User: The target is nucleoside 2-deoxyribosyltransferase from a Spirochaetia bacterium: MKIYLAGGLRSGWRETVKMSANYPDVKYLDPNDHNLSIPSQYTNMDLHMIDNSDLVFGYLEGNNPGGYNTLFELGYAVGKGIPIIFISEKPDWDRYIGMVKQSSLFYTDVFEEGVLFLNRYLRIVR

The starting design is a 72-residue minibinder: DAEERRIVKALVELRRAQMEANGPASREHVSYTTRSGKRFTVRIRDGEALVIITDADGNSRAYIRPVEELLQ

Co-folded model of the target and the binder:
Amino acid sequence: MKIYLAGGLRSGWRETVKMSANYPDVKYLDPNDHNLSIPSQYTNMDLHMIDNSDLVFGYLEGNNPGGYNTLFELGYAVGKGIPIIFISEKPDWDRYIGMVKQSSLFYTDVFEEGVLFLNRYLRIVR
Amino acid sequence: DAEERRIVKALVELRRAQMEANGPASREHVSYTTRSGKRFTVRIRDGEALVIITDADGNSRAYIRPVEELLQ
């Protein structure tokens, strides 16, 4: 199973997910691994990684001012029919994330609940 | 919602019967599609059921519950 990690690149949450849900038959597709700095290159690479994923795990951190590209990636996954687990800790964004929430396999506003659901999901489906 | 509960309970019972007959396989599931196009999918492992419900428009939602809770 291949899982794309969508979200901010600097907070270490990606490592938390990988360590918490570490299974030998699960591979994480992490855009942080490719070191591409030109938008036309990393956009195509990241969308290709989503195309090759079975699941997208998307996280909007509450204290991170960005996240517009994360919503773009989640919208792409929805359009491709790839299931998403979506966590948003941004309290002021409720009006702006409604389409992604509605399209999510699972939505929560607590990061730890999202990781717990991922673990239980993977334990059942692997 | 009462009809959803009946459908989920029946699929959990069916999946348990399959597991008893054929042994547990974690990737196997049971599914049912209503006449309105709503699809239910159930997987069971280690006493927990993953339930995925897809409406006729293709929107899916999921929850995980103890099997015994769903059989009540």

Where do they meet?

Expert: The binder's sheet lies against a target helix bearing Phe117, Arg120, Tyr121, Arg123 and Ile124, with backbone hydrogen bonds reaching the target's Leu105 and Arg126. All structures and outcomes here are computed, and none has been checked by experiment. Each mutant is built on and compared with the working design, the best one so far.

User: Binder Glu48 forms salt bridges with target Arg120 and Arg123, and binder Leu50 rests on target Tyr121 and Ile124. Does changing glutamate 48 to aspartate and leucine 50 to methionine lose or gain affinity?

Expert: It loses a great deal of predicted affinity, and no reliable pose emerges. Aspartate may be too short for the arginines, or flexible methionine may fit less snugly.

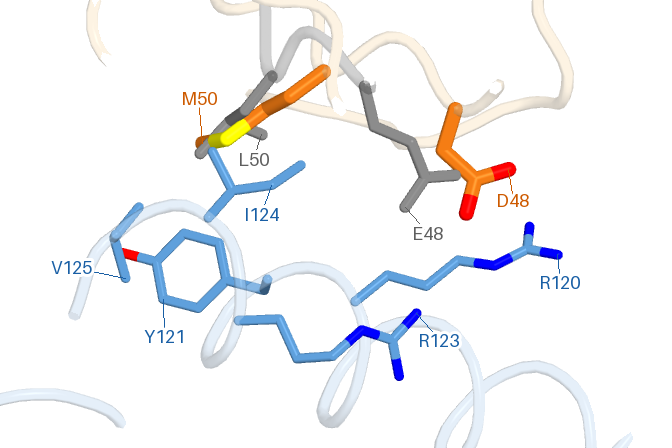
Glutamate 48 to aspartate and leucine 50 to methionine, with old side chains gray, new ones orange, and target residues including Arg120, Tyr121, Arg123 and Ile124 blue. Each close-up shows one of several predicted models, with close polar atoms joined by dashes; the discussion ignores those that don't recur across predictions.

User: Binder Ser26 hydrogen-bonds to the backbone of target Arg126. Does serine 26 to aspartate, with the salt-bridging glutamate 48 to asparagine, improve binding?

Expert: No, predicted binding declines sharply, leaving the binder's placement uncertain. Neutral asparagine cannot form salt bridges, which may contribute.

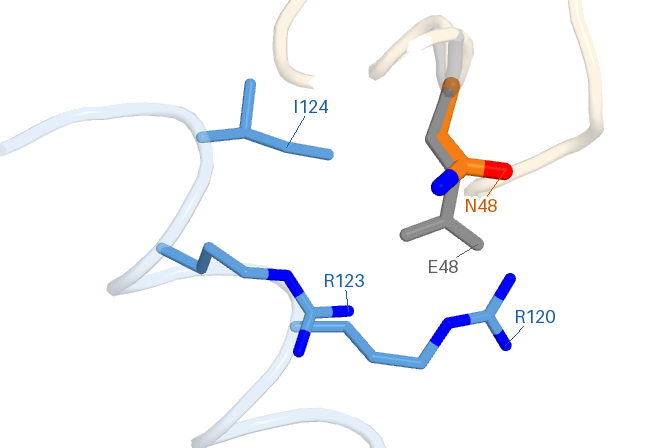
Glutamate 48 to asparagine, overlaid on the earlier pose beside target Arg120, Arg123 and Ile124.

User: Binder Ser60 and Arg61 only graze target Ser104 and Leu105. True or false: serine 60 to aspartate with arginine 61 to glutamate costs binding.

Expert: True, predicted binding is lost. Asp60 still grazes both target residues, and Glu61 only Leu105. Such faint contacts don't explain the decline.

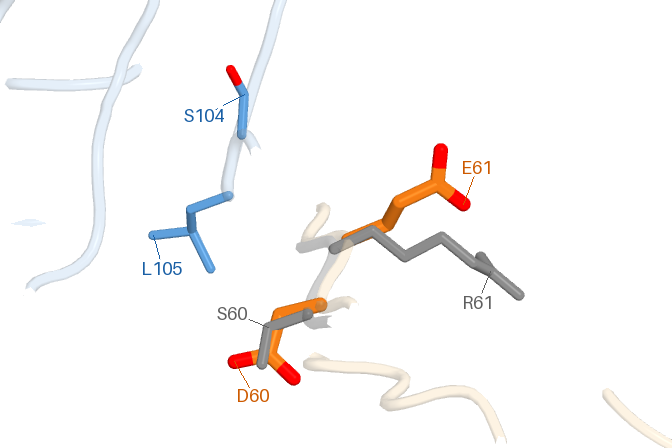
Serine 60 to aspartate and arginine 61 to glutamate near target Ser104 and Leu105.

User: Binder Arg27 brushes target Val125 and Arg126, while binder Ile64 nestles among target Phe117, Arg120, Tyr121 and Ile124. Does arginine 27 to glutamate with isoleucine 64 to tryptophan improve binding, or is it a liability?

Expert: It's a serious predicted liability, with no dependable complex. Tryptophan may be too bulky for that space, though the charge reversal could also matter.

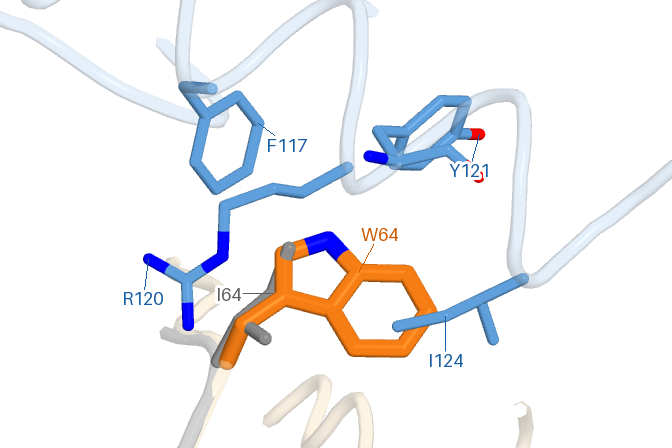
Isoleucine 64 to tryptophan, overlaid on the earlier pose beside target Phe117, Arg120, Tyr121 and Ile124.

User: Binder Asp46 skims target Arg123. Does aspartate 46 to glutamate, with leucine 50 to methionine against target Tyr121 and Ile124, favour or disfavour binding?

Expert: It strongly disfavours modelled binding, and the pose is unresolved. Both mutants containing Met50 fare badly, suggesting that leucine's branched shape matters, but neither isolates it.

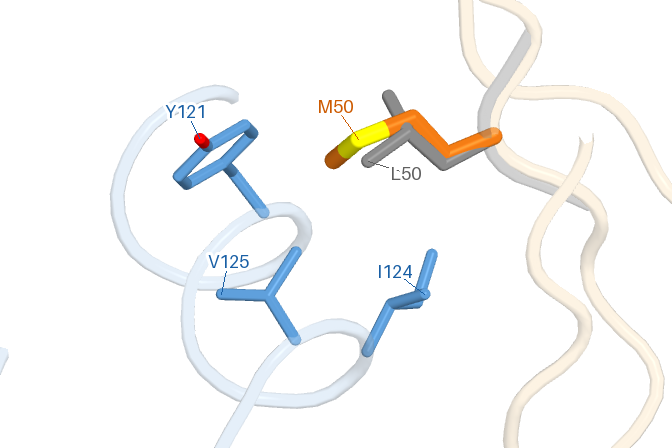
Leucine 50 to methionine, overlaid on the earlier pose beside target Tyr121, Ile124 and Val125.

User: Binder Arg43 leans on target Ile124, and binder Ala62 touches and pairs backbones with target Leu105. Does arginine 43 to methionine with alanine 62 to tyrosine lose or gain affinity?

Expert: It gains predicted affinity, and both substitutions enter the working design. The pose shifts: Met43 meets target Tyr121, and Tyr62 meets target Phe106, Phe117 and Arg120. Binder Arg27 gains a salt bridge to target Asp54, while binder Ser26 and Arg39 hydrogen-bond to the target backbone at Val125 and Gln102, respectively.

Binder Glu48 loses its bridge to target Arg120. Binder Arg45 loses its bond to target Arg123 but escapes the like charge of target Arg126. Better hydrophobic packing and less repulsion plausibly help, though neither substitution can be credited alone.

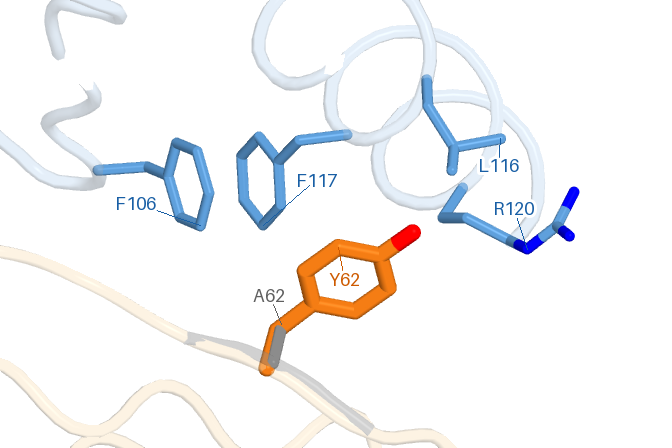
Alanine 62 to tyrosine near target Phe106, Phe117 and Arg120, with the old binder overlaid on the new pose.

User: Binder Arg45 now touches target Ile124 and bonds to the backbone of Arg126. Binder Ser60 lies against target Phe106 and Tyr107, hydrogen-bonding to the latter's backbone. Does arginine 45 to glutamate with serine 60 to methionine improve binding?

Expert: No, predicted binding declines steeply, without a trustworthy pose. Neither new side chain can donate those hydrogen bonds, a likely cause.

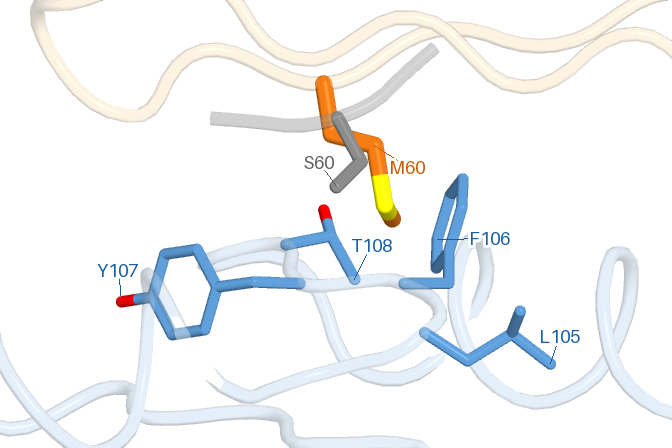
Serine 60 to methionine, overlaid on the earlier pose beside target Phe106 and Tyr107.

User: Binder Glu48 pairs with target Arg123, and binder Gly58 lightly touches target Lys101, Gln102 and Tyr107. True or false: glutamate 48 to tryptophan with glycine 58 to threonine costs binding.

Expert: True, much predicted binding is lost. Trp48 finds no steady partner, and Thr58 only brushes target Tyr107. Binder Asn59 gains hydrogen bonds to target Thr108 and Asp109, but binder Asp57 loses its bond to target Lys101. That loss and the missing salt bridge probably outweigh the gains.

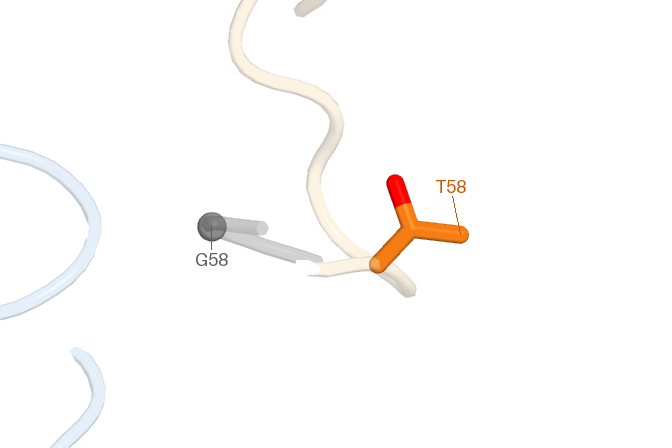
Glycine 58 to threonine, with the old binder overlaid on the new pose and no target residue close enough to draw.

User: Binder Arg39 hydrogen-bonds to the target backbone at Gln102 and Ser104, and binder Thr41 grazes target Leu105. Is arginine 39 to glutamine with threonine 41 to tryptophan an improvement or a liability?

Expert: It's a major predicted liability, and the binder cannot be placed reliably. Glutamine may lack arginine's reach, and tryptophan may crowd the interface.

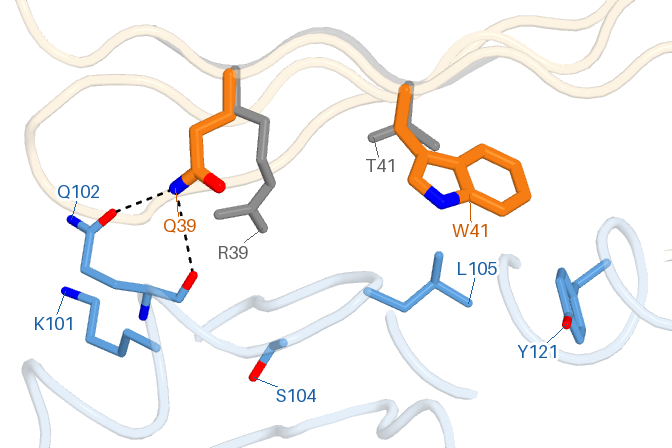
Arginine 39 to glutamine and threonine 41 to tryptophan near target Gln102, Ser104 and Leu105.

User: Binder Arg27 bridges to target Asp54 and touches Val125, while binder Ser60 bonds to target Tyr107. Comment on whether arginine 27 to glutamate with serine 60 to leucine favours or disfavours binding.

Expert: It heavily disfavours computed binding, with no convincing pose. Glutamate could repel target Asp54, and leucine replaces a bonding hydroxyl with bulk where the backbones meet.

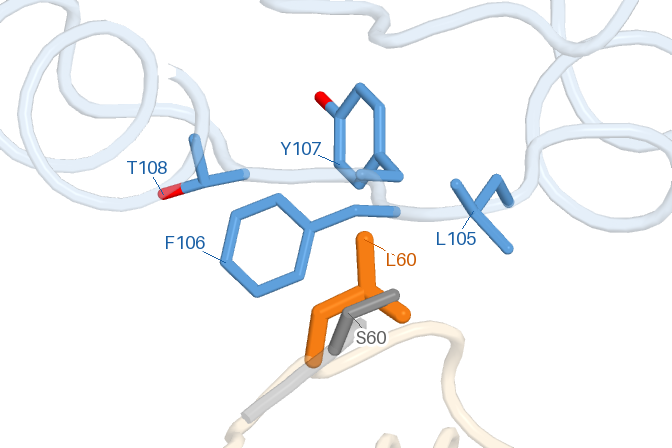
Serine 60 to leucine, overlaid on the earlier pose beside target Phe106 and Tyr107.

User: Binder Thr54 skims target Gln102 and Leu105, and binder Asn59 skims target Lys101 and Tyr107. Does threonine 54 to alanine with asparagine 59 to aspartate lose or gain affinity?

Expert: It loses predicted affinity. Ala54 makes no lasting contact, while Asp59 forms a salt bridge with target Lys101. The contacts don't readily explain this, though a new salt bridge need not repay the cost of shedding water.

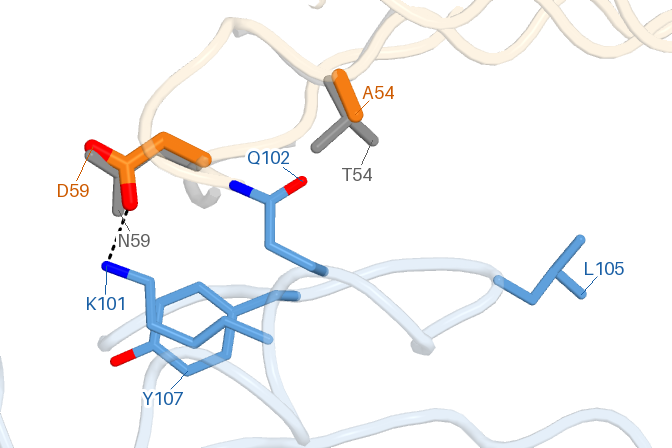
Threonine 54 to alanine and asparagine 59 to aspartate near target Lys101, Gln102, Leu105 and Tyr107.

User: Binder Arg45 contacts target Ile124 and Arg126, and binder Ile64 rests on target Arg120. Does arginine 45 to tryptophan with isoleucine 64 to glycine improve binding?

Expert: No, predicted binding declines greatly. Trp45 lies on target Ile124 and Val125 without the bond to Arg126, and Gly64 hardly reaches target Arg120. Binder Glu48 regains its bridge to Arg120, but binder Ser26 loses its bond to Val125. Lost hydrogen bonds and packing may be responsible, and glycine may also loosen the strand.

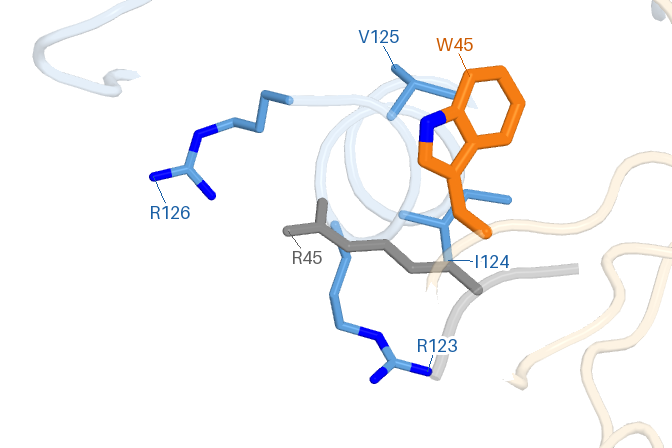
Arginine 45 to tryptophan near target Ile124, Val125 and Arg126.

User: Binder Leu50 sits among target Phe117, Tyr121 and Ile124, with binder Ile64 against target Arg120. True or false: leucine 50 to lysine with isoleucine 64 to leucine costs binding.

Expert: True, the predicted loss is large, and no credible complex forms. Burying lysine's charge in a hydrophobic patch seems the likelier culprit.

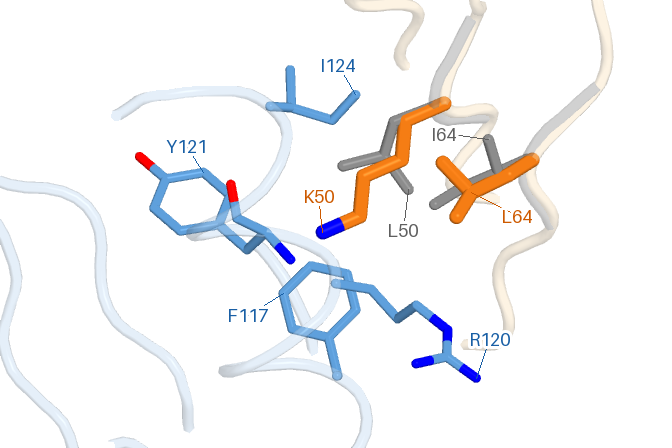
Leucine 50 to lysine and isoleucine 64 to leucine, overlaid on the earlier pose beside target Phe117, Arg120, Tyr121 and Ile124.

User: Binder Met43 touches target Tyr121, and binder Arg45 holds target Ile124 and Arg126. Does methionine 43 to glutamate with arginine 45 to leucine improve binding, or is it a liability?

Expert: It's a severe predicted liability, leaving the pose in doubt. Glutamate probably suits the aromatic surface poorly, and leucine's side chain cannot hydrogen-bond.

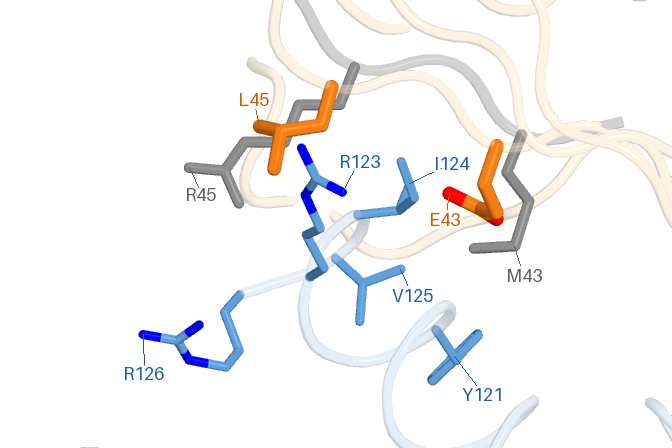
Methionine 43 to glutamate and arginine 45 to leucine near target Tyr121, Ile124 and Arg126.

User: Binder Glu48 bridges to target Arg123, and the backbone of binder Asp57 bonds to target Lys101. Does glutamate 48 to glycine with aspartate 57 to glutamate favour or disfavour binding?

Expert: It strongly disfavours predicted binding. Gly48 has no stable contact, whereas Glu57 keeps the backbone bond and binder Ser26 gains packing against target Val125. The missing salt bridge is the likeliest cause.

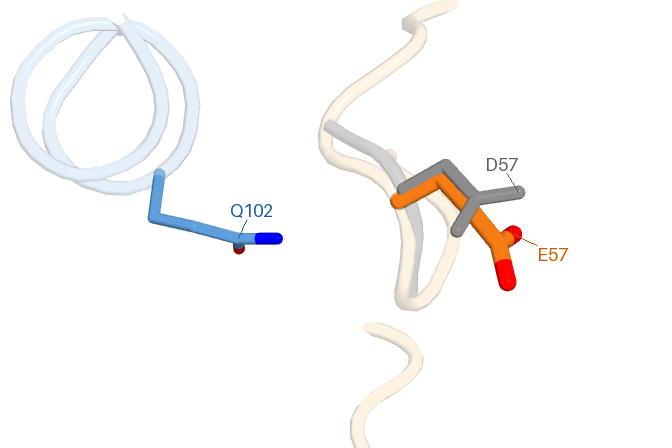
Aspartate 57 to glutamate near target Gln102.

User: Binder Thr34 has no steady target contact, and binder Tyr62 lies against target Phe106, Phe117 and Arg120. Does threonine 34 to aspartate with tyrosine 62 to serine lose or gain affinity?

Expert: It gains predicted affinity, and both substitutions join the working design. Ser62 still touches both phenylalanines and hydrogen-bonds to target Arg120 through its backbone and side chain. Binder Met43, Leu50 and Ile64 add contacts with target Leu105, Arg120 and Arg123, respectively. The smaller residue may let the sheet settle closer. Asp34 makes no steady contact, but an indirect contribution remains possible.

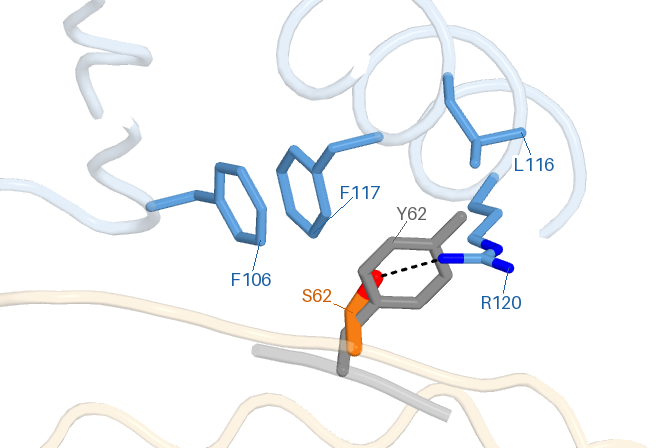
Tyrosine 62 to serine near target Phe106, Phe117 and Arg120.

User: Binder Arg27 still contacts target Asp54 and Val125, and binder Arg45 target Ile124 and Arg126. Does arginine 27 to proline with arginine 45 to lysine improve binding?

Expert: No, predicted binding is on a par, so the working design stays. Lys45 preserves arginine's packing and hydrogen bond. Pro27 loses contact, and binder Ser26 loses its bond to target Val125, suggesting that these loop contacts are dispensable in this mutant.

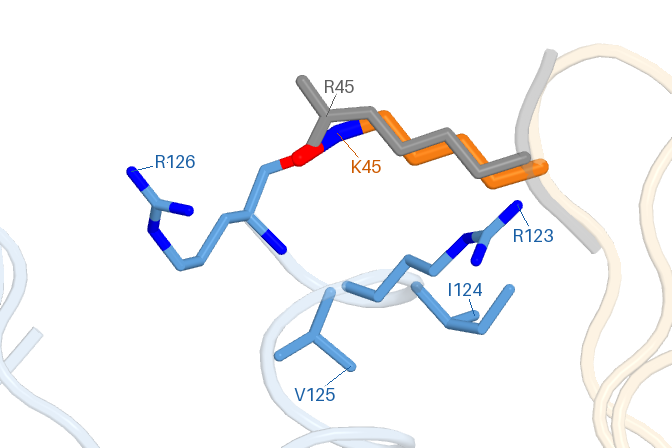
Arginine 45 to lysine near target Ile124 and Arg126.

User: Binder Arg27 bridges to target Asp54, and binder Asn59 grazes target Lys101 and Tyr107. True or false: arginine 27 to tyrosine with asparagine 59 to isoleucine costs binding.

Expert: True, predicted binding is lost. Ile59 settles against target Tyr107, Tyr27 has no steady partner, and binder Ser26 again loses its bond to target Val125. The proline mutant tolerates the same losses, so they alone don't explain this decline.

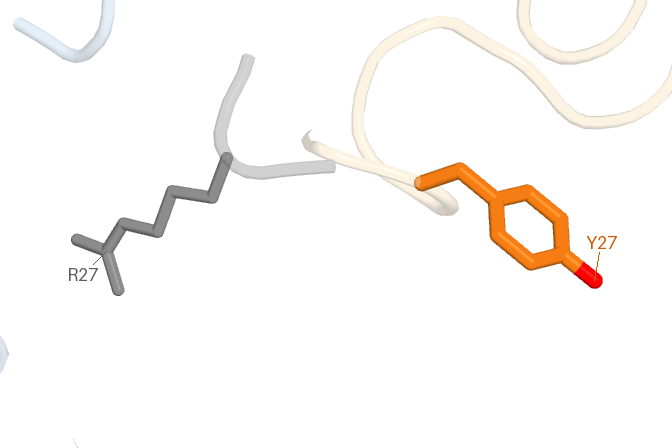
Arginine 27 to tyrosine, with the old binder overlaid on the new pose and no target residue close enough to draw.

User: Which design is best overall?

Expert: The best is the working design with Asp34, Met43 and Ser62: DAEERRIVKALVELRRAQMEANGPASREHVSYTDRSGKRFTVMIRDGEALVIITDADGNSRSYIRPVEELLQ

Its predicted binding is far better than the starting design's, and its interface is modelled with confidence.

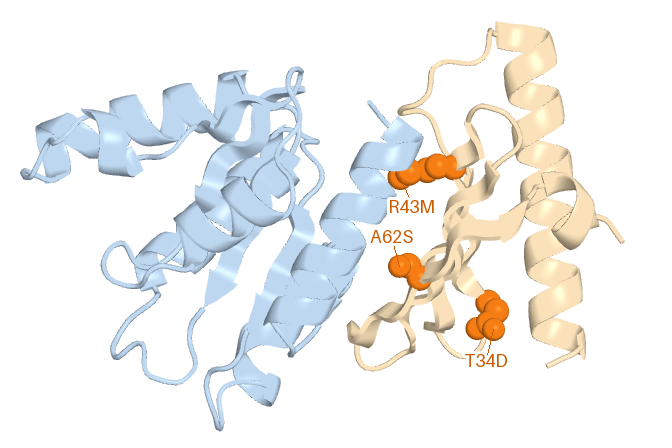
The whole final complex, with the target pale blue, the binder pale orange and side chains that differ from the start as orange spheres.

User: What does this target want from a binder?

Expert: The predictions favour hydrophobic side chains at binder Met43, Leu50, Ile52 and Ile64, covering the target's Leu105, Phe117, Tyr121 and Ile124. Beside them, they favour small hydrogen-bonding residues: binder Ser60 against the backbone of target Tyr107, and binder Ser62 against target Arg120, although tyrosine is also accommodated at 62.

Around the rim, they favour glutamate at binder position 48 for target Arg123, and long hydrogen-bond donors for the target backbone: arginine at 39, and arginine or lysine at 45. Binder Arg27's salt bridge appears less essential.

Because the substitutions come in pairs, each preference is an inference. With that caution, the predictions argue against replacing binder Glu48 or Leu50, putting acids at 43 or 45, enlarging Ser60, or placing tryptophan or glycine at 64.